Picture a surface built from beta strands and the loops beside them, where hydrophobic side chains lie among many acidic ones. This was the patch that our 81-residue helical minibinder covered on its target, a DUF7668 domain-containing protein from Priestia.

The target: MENVNKVKELIKGIVQELVQHNIESLPLEDDSEISNLKEELSLYPGVMTFPPEVAYDQLEDGFYIDQPDAPHFSLGKKNVKKQFPKLIYMVDFDLYYDNERSNLTLQCNIYENKSGDWMIKVSDIHVM

The starting binder: MNPAFEKLYELVAGHVLRLARQARRFPSAAPRFEELKREAQRLLEAVANAEETEEEHARLYERLQELKRRAFAVRYEARQQ

Modelled complex:
């Protein structure tokens, strides 16, 4: 429960940045995608609005949290680093437009650094 | 592994995990997402074993983008259900 609350806080921060049109400050997983992200968001009809607070409590219903198993993916070529930051959660959150849940989904990764601090990165935002 | 390829490896690995999630989220499209996941896993191996040149990085990055476009199409169709 404490971990889920920390996830909620991080995802809420990203959603608030999006609703407030602070796209340039978003921490992106892949910085080269910023132009595609802006274009995709500009094409989505309606006005992005703040989700209701209950949206952050509706797990498996617009708010999806998964833990990756082990970081065995980092061992493909060699164990290059023992590595921080470490991916600890993958999060999907359905965004709201015109006060209604939309088919636009925010996808984030949450990492833990060497100090135990959590860092969120935007992986993708997909329009249907 | 140089940093660019390490980053690409991490991006592909994340995509593999997300495809597994999409298969759970859309059971009717699960076989299609599982196929894409297997292709992403093969790409992950290709990144791990690639010659670490700018040309190979660009080629492998484009393969990742193609997989993402295909995954988007599968998800779009699944949502129309």
């Amino acid at each position: 429960m404490e971990n889920v609350n920390k996830v909620k806080e991080l995802i809420k921060g990203i959603v608030q940045e999006l609703v407030q049109h602070n796209i340039e400050s978003l921490p992106l997983e892949d910085d080269s995608e910023i132009s595609n992200l802006k274009e995709e968001l500009s094409l989505y009809p309606g006005v992005m609005t703040f989700p209701p607070e209950v949206a952050y409590d509706q797990l498996e219903d617009g708010f999806y949290i998964d833990q990756p198993d082990a970081p065995h993916f980092s061992l493909g070529k060699k164990n290059v680093k023992k590595q921080f930051p470490k991916l600890i959660y993958m999060v999907d959150f359905d965004l709201y437009y015109d006060n209604e849940r939309s088919n636009l989904t925010l996808q984030c990764n949450i990492y833990e650094n060497k100090s135990g601090d959590w860092m969120i990165k935007v992986s993708d935002i997909h329009v249907m | 592994m140089n940093p660019a390829f390490e980053k690409l490896y991490e991006l592909v690995a994340g995509h593999v995990l997300r495809l597994a999630r999409q298969a759970r989220r859309f059971p009717s499209a699960a076989p299609r997402f599982e196929e894409l996941k297997r292709e992403a896993q093969r790409l992950l191996e290709a990144v791990a074993n690639a010659e670490e040149t700018e040309e190979e990085h660009a080629r492998l990055y484009e393969r990742l983008q193609e997989l993402k476009r295909r995954a988007f199409a599968v998800r779009y169709e699944a949502r129309q259900q």

Every structure and every shift in binding here was computed, not measured. Each round made one change to the parent sequence, meaning the best design up to that point.

## Round 1: A48L

We began with A48L in the binder's second helix, where alanine only grazed the target's Lys77. The predicted effect was that binding got neither stronger nor weaker. Leucine made a backbone hydrogen bond to target Lys78, but some packing on target Phe73 was lost elsewhere, perhaps offsetting it. Alanine stayed.

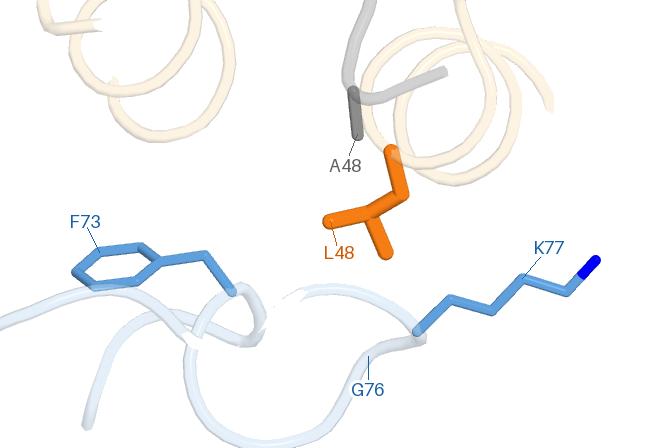
A48L, with the old side chain in gray, the new one in orange, and target Phe73, Gly76 and Lys77 in blue. Only one of the repeated predictions is pictured each time, with dashes for its possible hydrogen bonds; the discussion ignores those that don't recur across predictions.

## Round 2: V16I

In the binder's first helix, Val16 rested against target Phe73. V16I, compared with the parent sequence, produced equivalent predicted binding. Isoleucine found no lasting partner, and other binder residues also left Phe73, which suggested that this packing was dispensable. We kept valine.

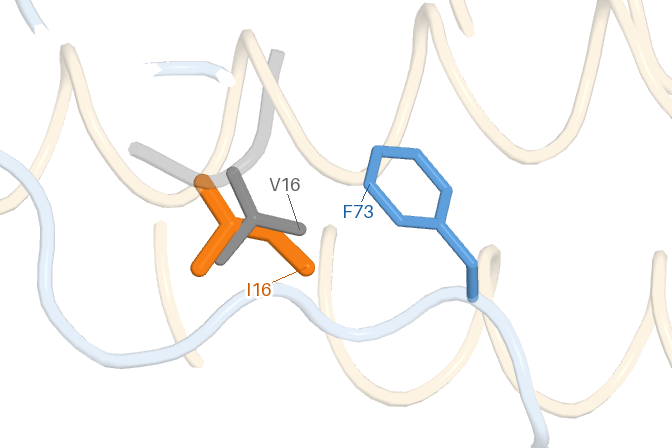
V16I beside target Phe73.

## Round 3: Y76H

Over in the third helix, binder Tyr76 lay against target Met128. Y76H yielded a binder predicted to match the parent sequence. Histidine preserved that packing and hydrogen-bonded to the methionine's backbone, so the smaller ring seemed an adequate substitute. It was not adopted.

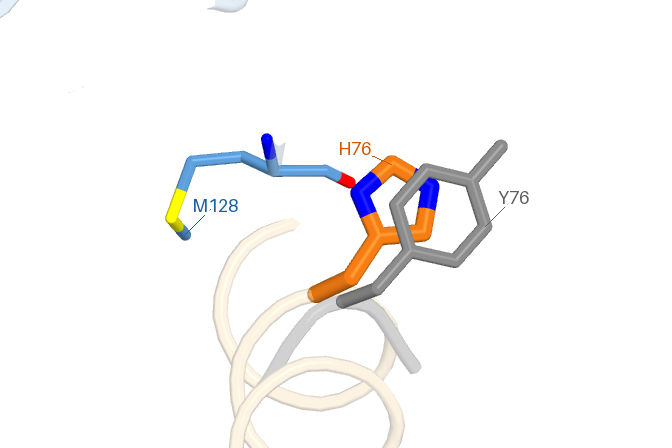
Y76H and target Met128, with the old binder laid onto the new pose.

## Round 4: Y76V

Y76V removed the ring that touched target Met128 altogether. Next to the parent sequence, this variant was predicted to bind equally well. Valine made no steady contact, but binder Phe26 now met Met128, possibly compensating. Tyrosine remained.

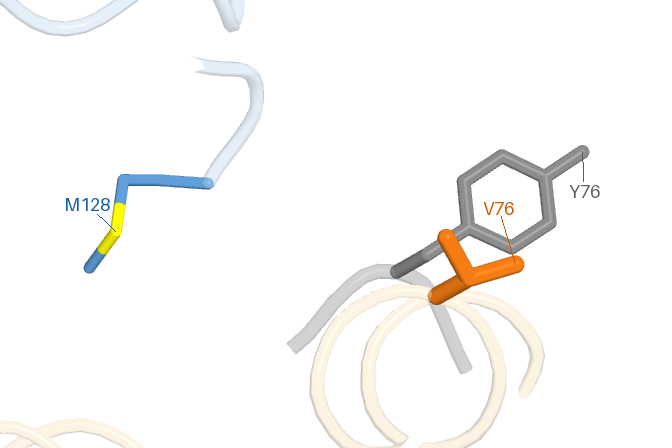
Y76V beside target Met128.

## Round 5: K68G

K68G replaced a third-helix lysine that formed a salt bridge with target Asp124. Judged against the parent sequence, the variant's predicted hold was looser. It could not be placed reliably on the target, so its contacts offered no explanation. Losing the charge may have mattered, as may glycine's tendency to destabilize helices. We retained lysine.

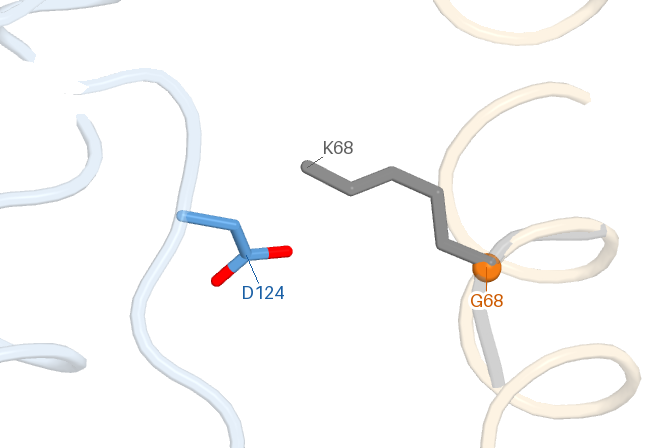
K68G and target Asp124, with the variant laid onto the earlier design's pose.

## Round 6: R21F

Back in the first helix, binder Arg21 formed salt bridges with target Asp66 and Asp92. The R21F variant showed far better predicted binding. Phenylalanine settled against target Tyr64, Asp66, Met90, Val91 and Asp92, while binder Gln22 gained a hydrogen bond to Asp92. Despite its acids, this stretch of sheet apparently rewarded covering its nonpolar surface more than pairing its charges. The variant became the parent sequence.

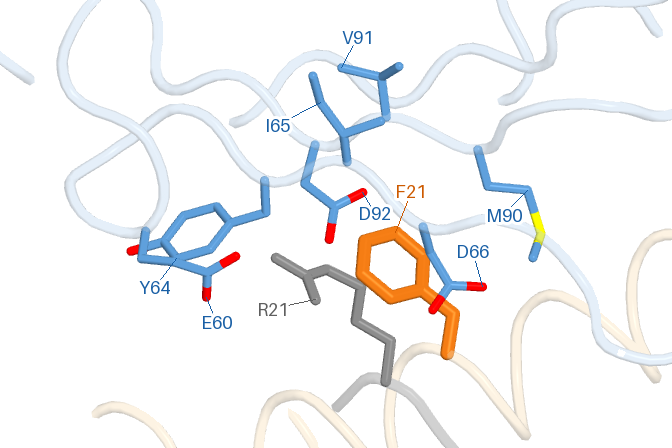
R21F among target Tyr64, Asp66, Met90, Val91 and Asp92.

## Round 7: R24N

One helical turn along, binder Arg24 paired with target Asp66 and Asp69. The predicted effect of R24N was that binding got weaker. Asparagine, shorter and neutral, had no stable contact with the target, so the missing salt bridges were the probable cost. Arginine stayed.

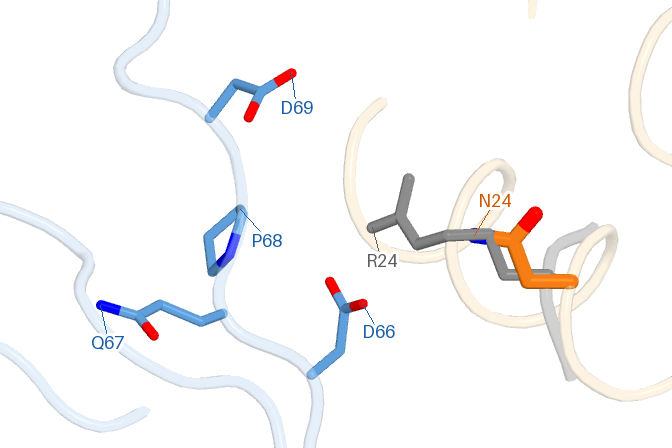
R24N near target Asp66, Gln67, Pro68 and Asp69.

## Round 8: R18F

Arg18, in the binder's first helix, had many partners on the target: it touched Met90 and Gln107, formed a salt bridge with Asp92, and hydrogen-bonded to Asn109 and the Cys108 backbone. R18F produced computed binding equivalent to that of the parent sequence. Phenylalanine kept only the Gln107 contact, but binder Arg75 took up a bridge to Asp92, which may have cushioned the loss. The change was set aside.

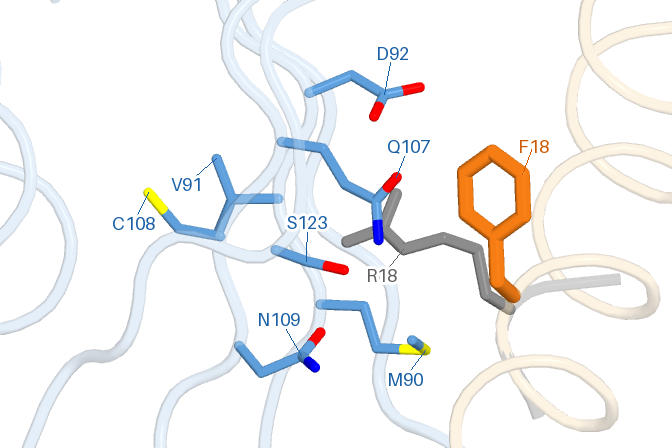
R18F with target Met90, Asp92, Gln107, Cys108 and Asn109.

## Round 9: Y61H

From the third helix, binder Tyr61 hydrogen-bonded to target Asp30, Ser32 and Glu33. Applying Y61H yielded a binder modelled as equal to the parent sequence. Histidine bonded to Asp30 alone, while binder Gln65 picked up Glu33, perhaps filling the gap. We stayed with tyrosine.

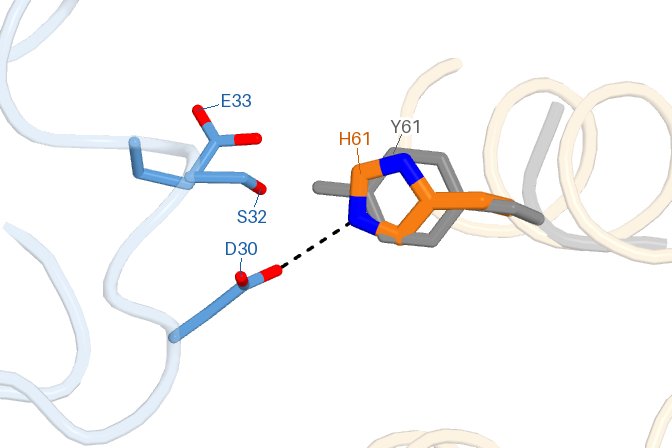
Y61H facing target Asp30, Ser32 and Glu33.

## Round 10: R25W

The binder's first-helix Arg25 leaned on target Tyr64 and paired with target Asp92. Next to the parent sequence, the R25W variant was predicted to bind worse. Tryptophan spread over target Glu60, Tyr64 and Ile65, but this presumably did not repay the lost salt bridge and the reduced packing of binder Leu11 and Leu17. The change was dropped.

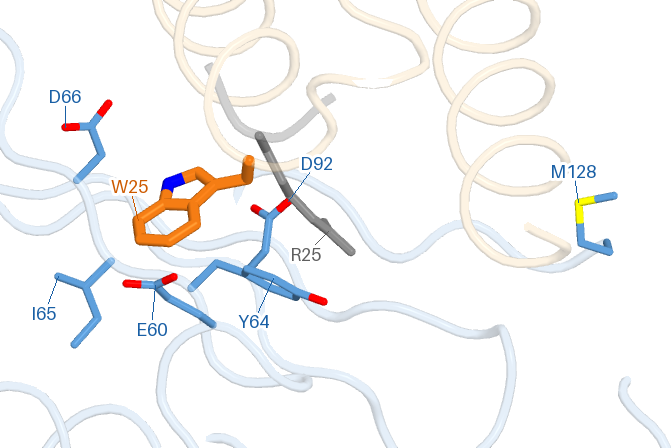
R25W with target Glu60, Tyr64, Ile65 and Asp92.

## Round 11: L11Y

Earlier in that helix, binder Leu11 sat against the target's loop residues Glu29 and Asp30. The L11Y variant's computed hold was looser than the parent sequence's. Tyrosine kept both contacts and added hydrogen bonds to them, yet binder Lys7 lost its own bond to the Glu29 backbone. The larger side chain may simply have displaced a useful interaction. Leucine remained.

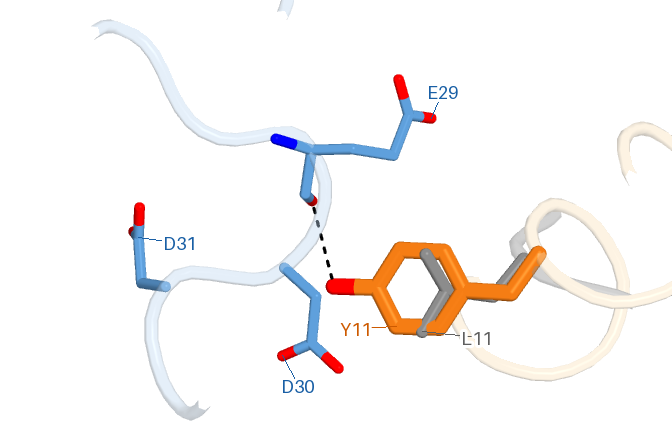
L11Y beside target Glu29, Asp30 and Asp31.

## Round 12: F21Y

F21Y added a hydroxyl to the binder ring lying on target Tyr64, Asp66, Met90, Val91 and Asp92. The variant showed poorer predicted binding. Tyrosine hydrogen-bonded to Asp92 but gave up Tyr64 and Val91. As with arginine here, a polar interaction seemed worth less than broad packing, and we kept phenylalanine.

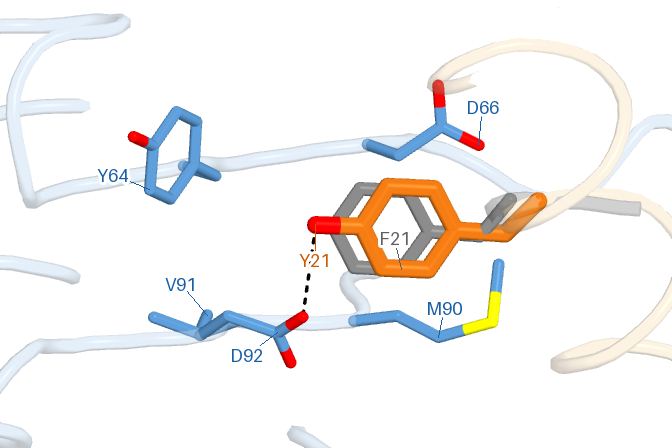
F21Y among target Tyr64, Asp66, Met90, Val91 and Asp92.

## Round 13: G14I

G14I put a side chain on a first-helix glycine that had no regular target partner. The expected effect was no shift in binding either way. Isoleucine merely brushed target Glu29, Asn109 and Tyr111, probably too lightly to matter. Glycine stayed.

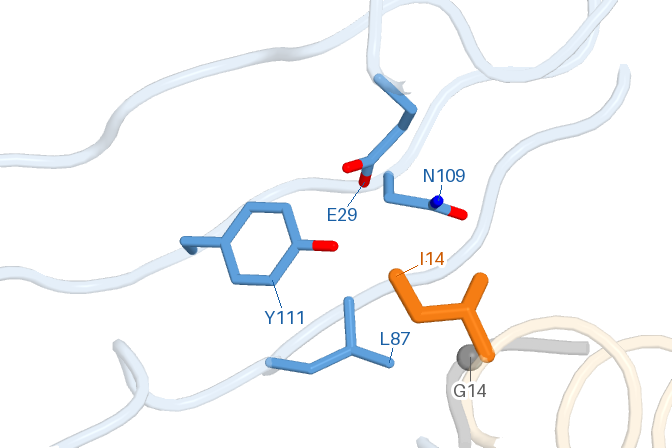
G14I near target Glu29, Leu87, Asn109 and Tyr111.

## Round 14: Q65V

Gln65, in the binder's third helix, only just reached target Glu33. Compared with the parent sequence, Q65V produced equivalent modelled binding. Valine had no persistent contact and the other contacts held, so there was apparently little to lose. We retained glutamine.

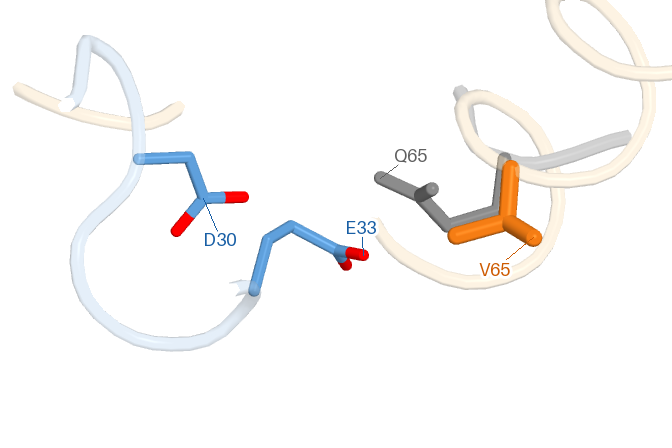
Q65V near target Asp30 and Glu33.

## Round 15: L17K

Binder Leu17, in the first helix, nestled among target Pro68, Leu87 and Met90. L17K yielded what was predicted to be a looser binder. Lysine still touched Pro68 and Met90 and hydrogen-bonded to the backbone of target Ala70, but it lost Leu87. A charge was probably costly in such a hydrophobic spot, and leucine kept its place.

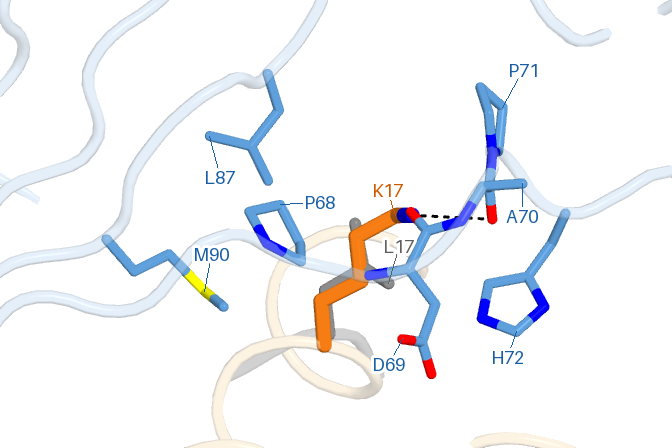
L17K with target Pro68, Ala70, Leu87 and Met90.

## Round 16: R18M

R18M brought us back to binder Arg18, with its packing and its polar links to target Asp92, Cys108 and Asn109. Beside the parent sequence, the variant was expected to bind just as well. Methionine shed those links and kept the packing against target Met90 and Gln107. Together with R18F, this suggested that the polar network added little net benefit. Arginine stayed nonetheless.

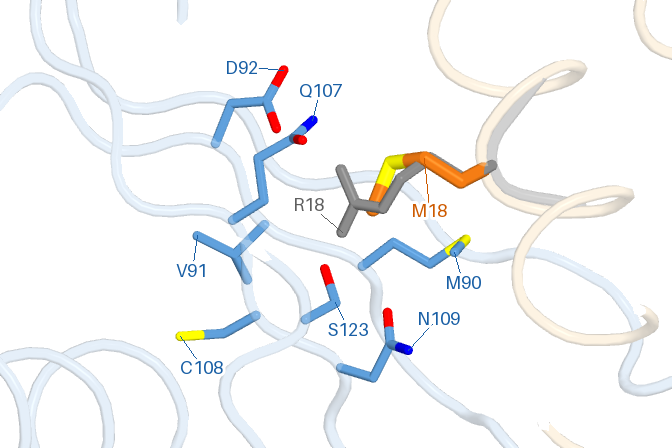
R18M with target Met90, Asp92, Gln107, Cys108 and Asn109.

## Round 17: E10Q

E10Q neutralized a first-helix glutamate that lacked any consistent target contact. Judged against the parent sequence, the predicted hold was neither firmer nor looser. Glutamine touched target Phe84, seemingly too small a gain to register, and the change was not carried forward.

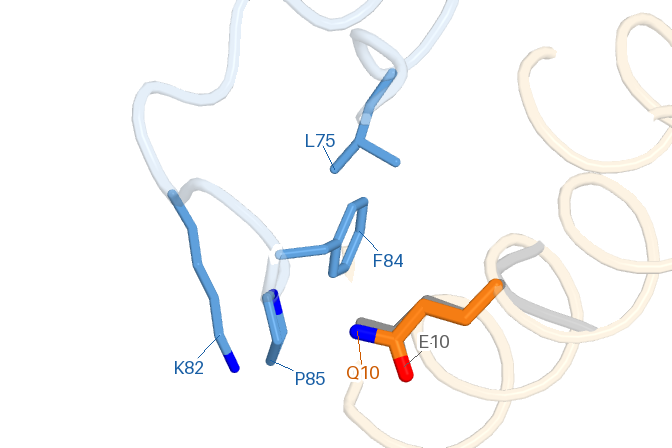
E10Q near target Leu75, Lys82, Phe84 and Pro85.

## Round 18: F72R

In the third helix, binder Phe72 pressed against target Asp124 and His126. The F72R variant showed better predicted binding. Arginine still lay against His126 and now formed a salt bridge with Asp124, plausibly satisfying a charge that the ring had only covered. The first helix also gained contacts with target Lys82 and Phe84. This variant became the parent sequence.

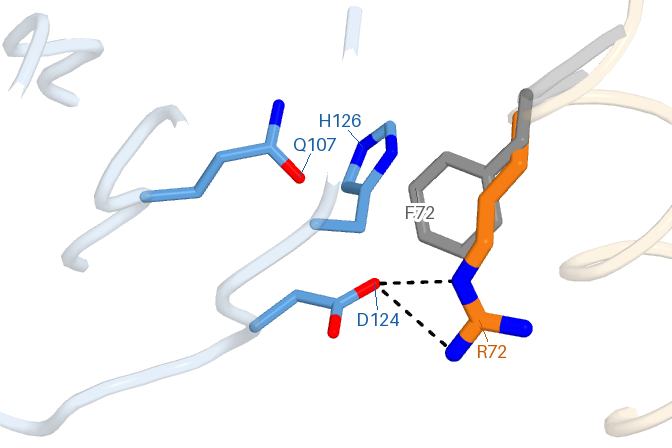
F72R facing target Gln107, Asp124 and His126.

## Round 19: A46E

A46E placed a charge in the second helix, where alanine had no sustained contact with the target. Its computed effect was to leave binding as it was. Glutamate found no partner either, presumably being too far away, so alanine remained.

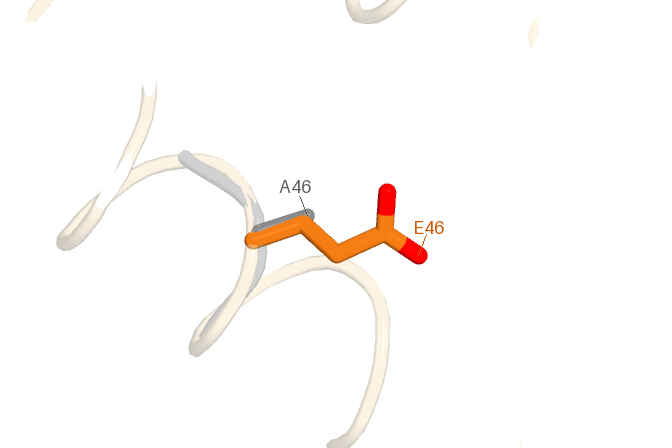
A46E, with no target residue close enough to be drawn.

## The design and its interface

The best design overall carried R21F and F72R, and was predicted to bind far better than the start, with a confidently modelled interface.

Its sequence: MNPAFEKLYELVAGHVLRLAFQARRFPSAAPRFEELKREAQRLLEAVANAEETEEEHARLYERLQELKRRARAVRYEARQQ

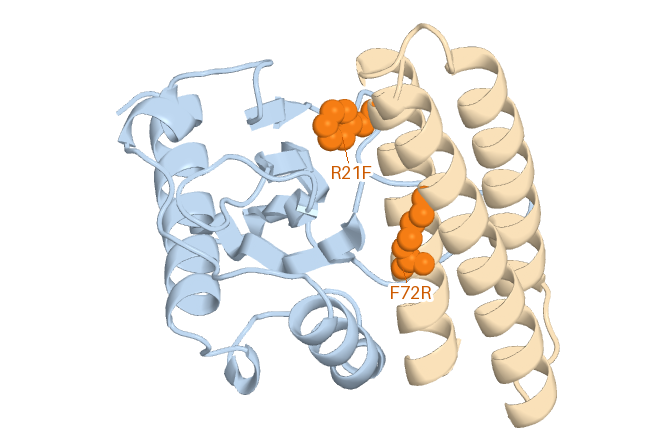
The whole final complex, with the target in pale blue, the binder in pale orange, and side chains that differ from the start as orange spheres.

So what did this target want from a binder? Above all, the predictions favored phenylalanine at binder position 21, covering the sheet around target Tyr64, Met90 and Val91, with leucines at binder positions 17 and 11. Around that nonpolar contact they favored positive charges meeting the target's acids: binder Arg24 with Asp66 and Asp69, Arg25 with Asp92, and Arg72 with Asp124. Lysine was also preferred to glycine at binder position 68, although its partner shifted from target Asp124 at the start to Glu33 at the end.

Binder positions 10, 14, 16, 18, 46, 48, 61, 65 and 76 tolerated the changes tried, even where the original contacts looked extensive. The predictions argued against a charge at position 17, arginine or tyrosine at 21, tyrosine at 11, and giving up the basic side chains at 24, 25 or 68. They favored matching each patch in turn, with nonpolar side chains over the hydrophobic center and long, basic ones reaching the acids around it.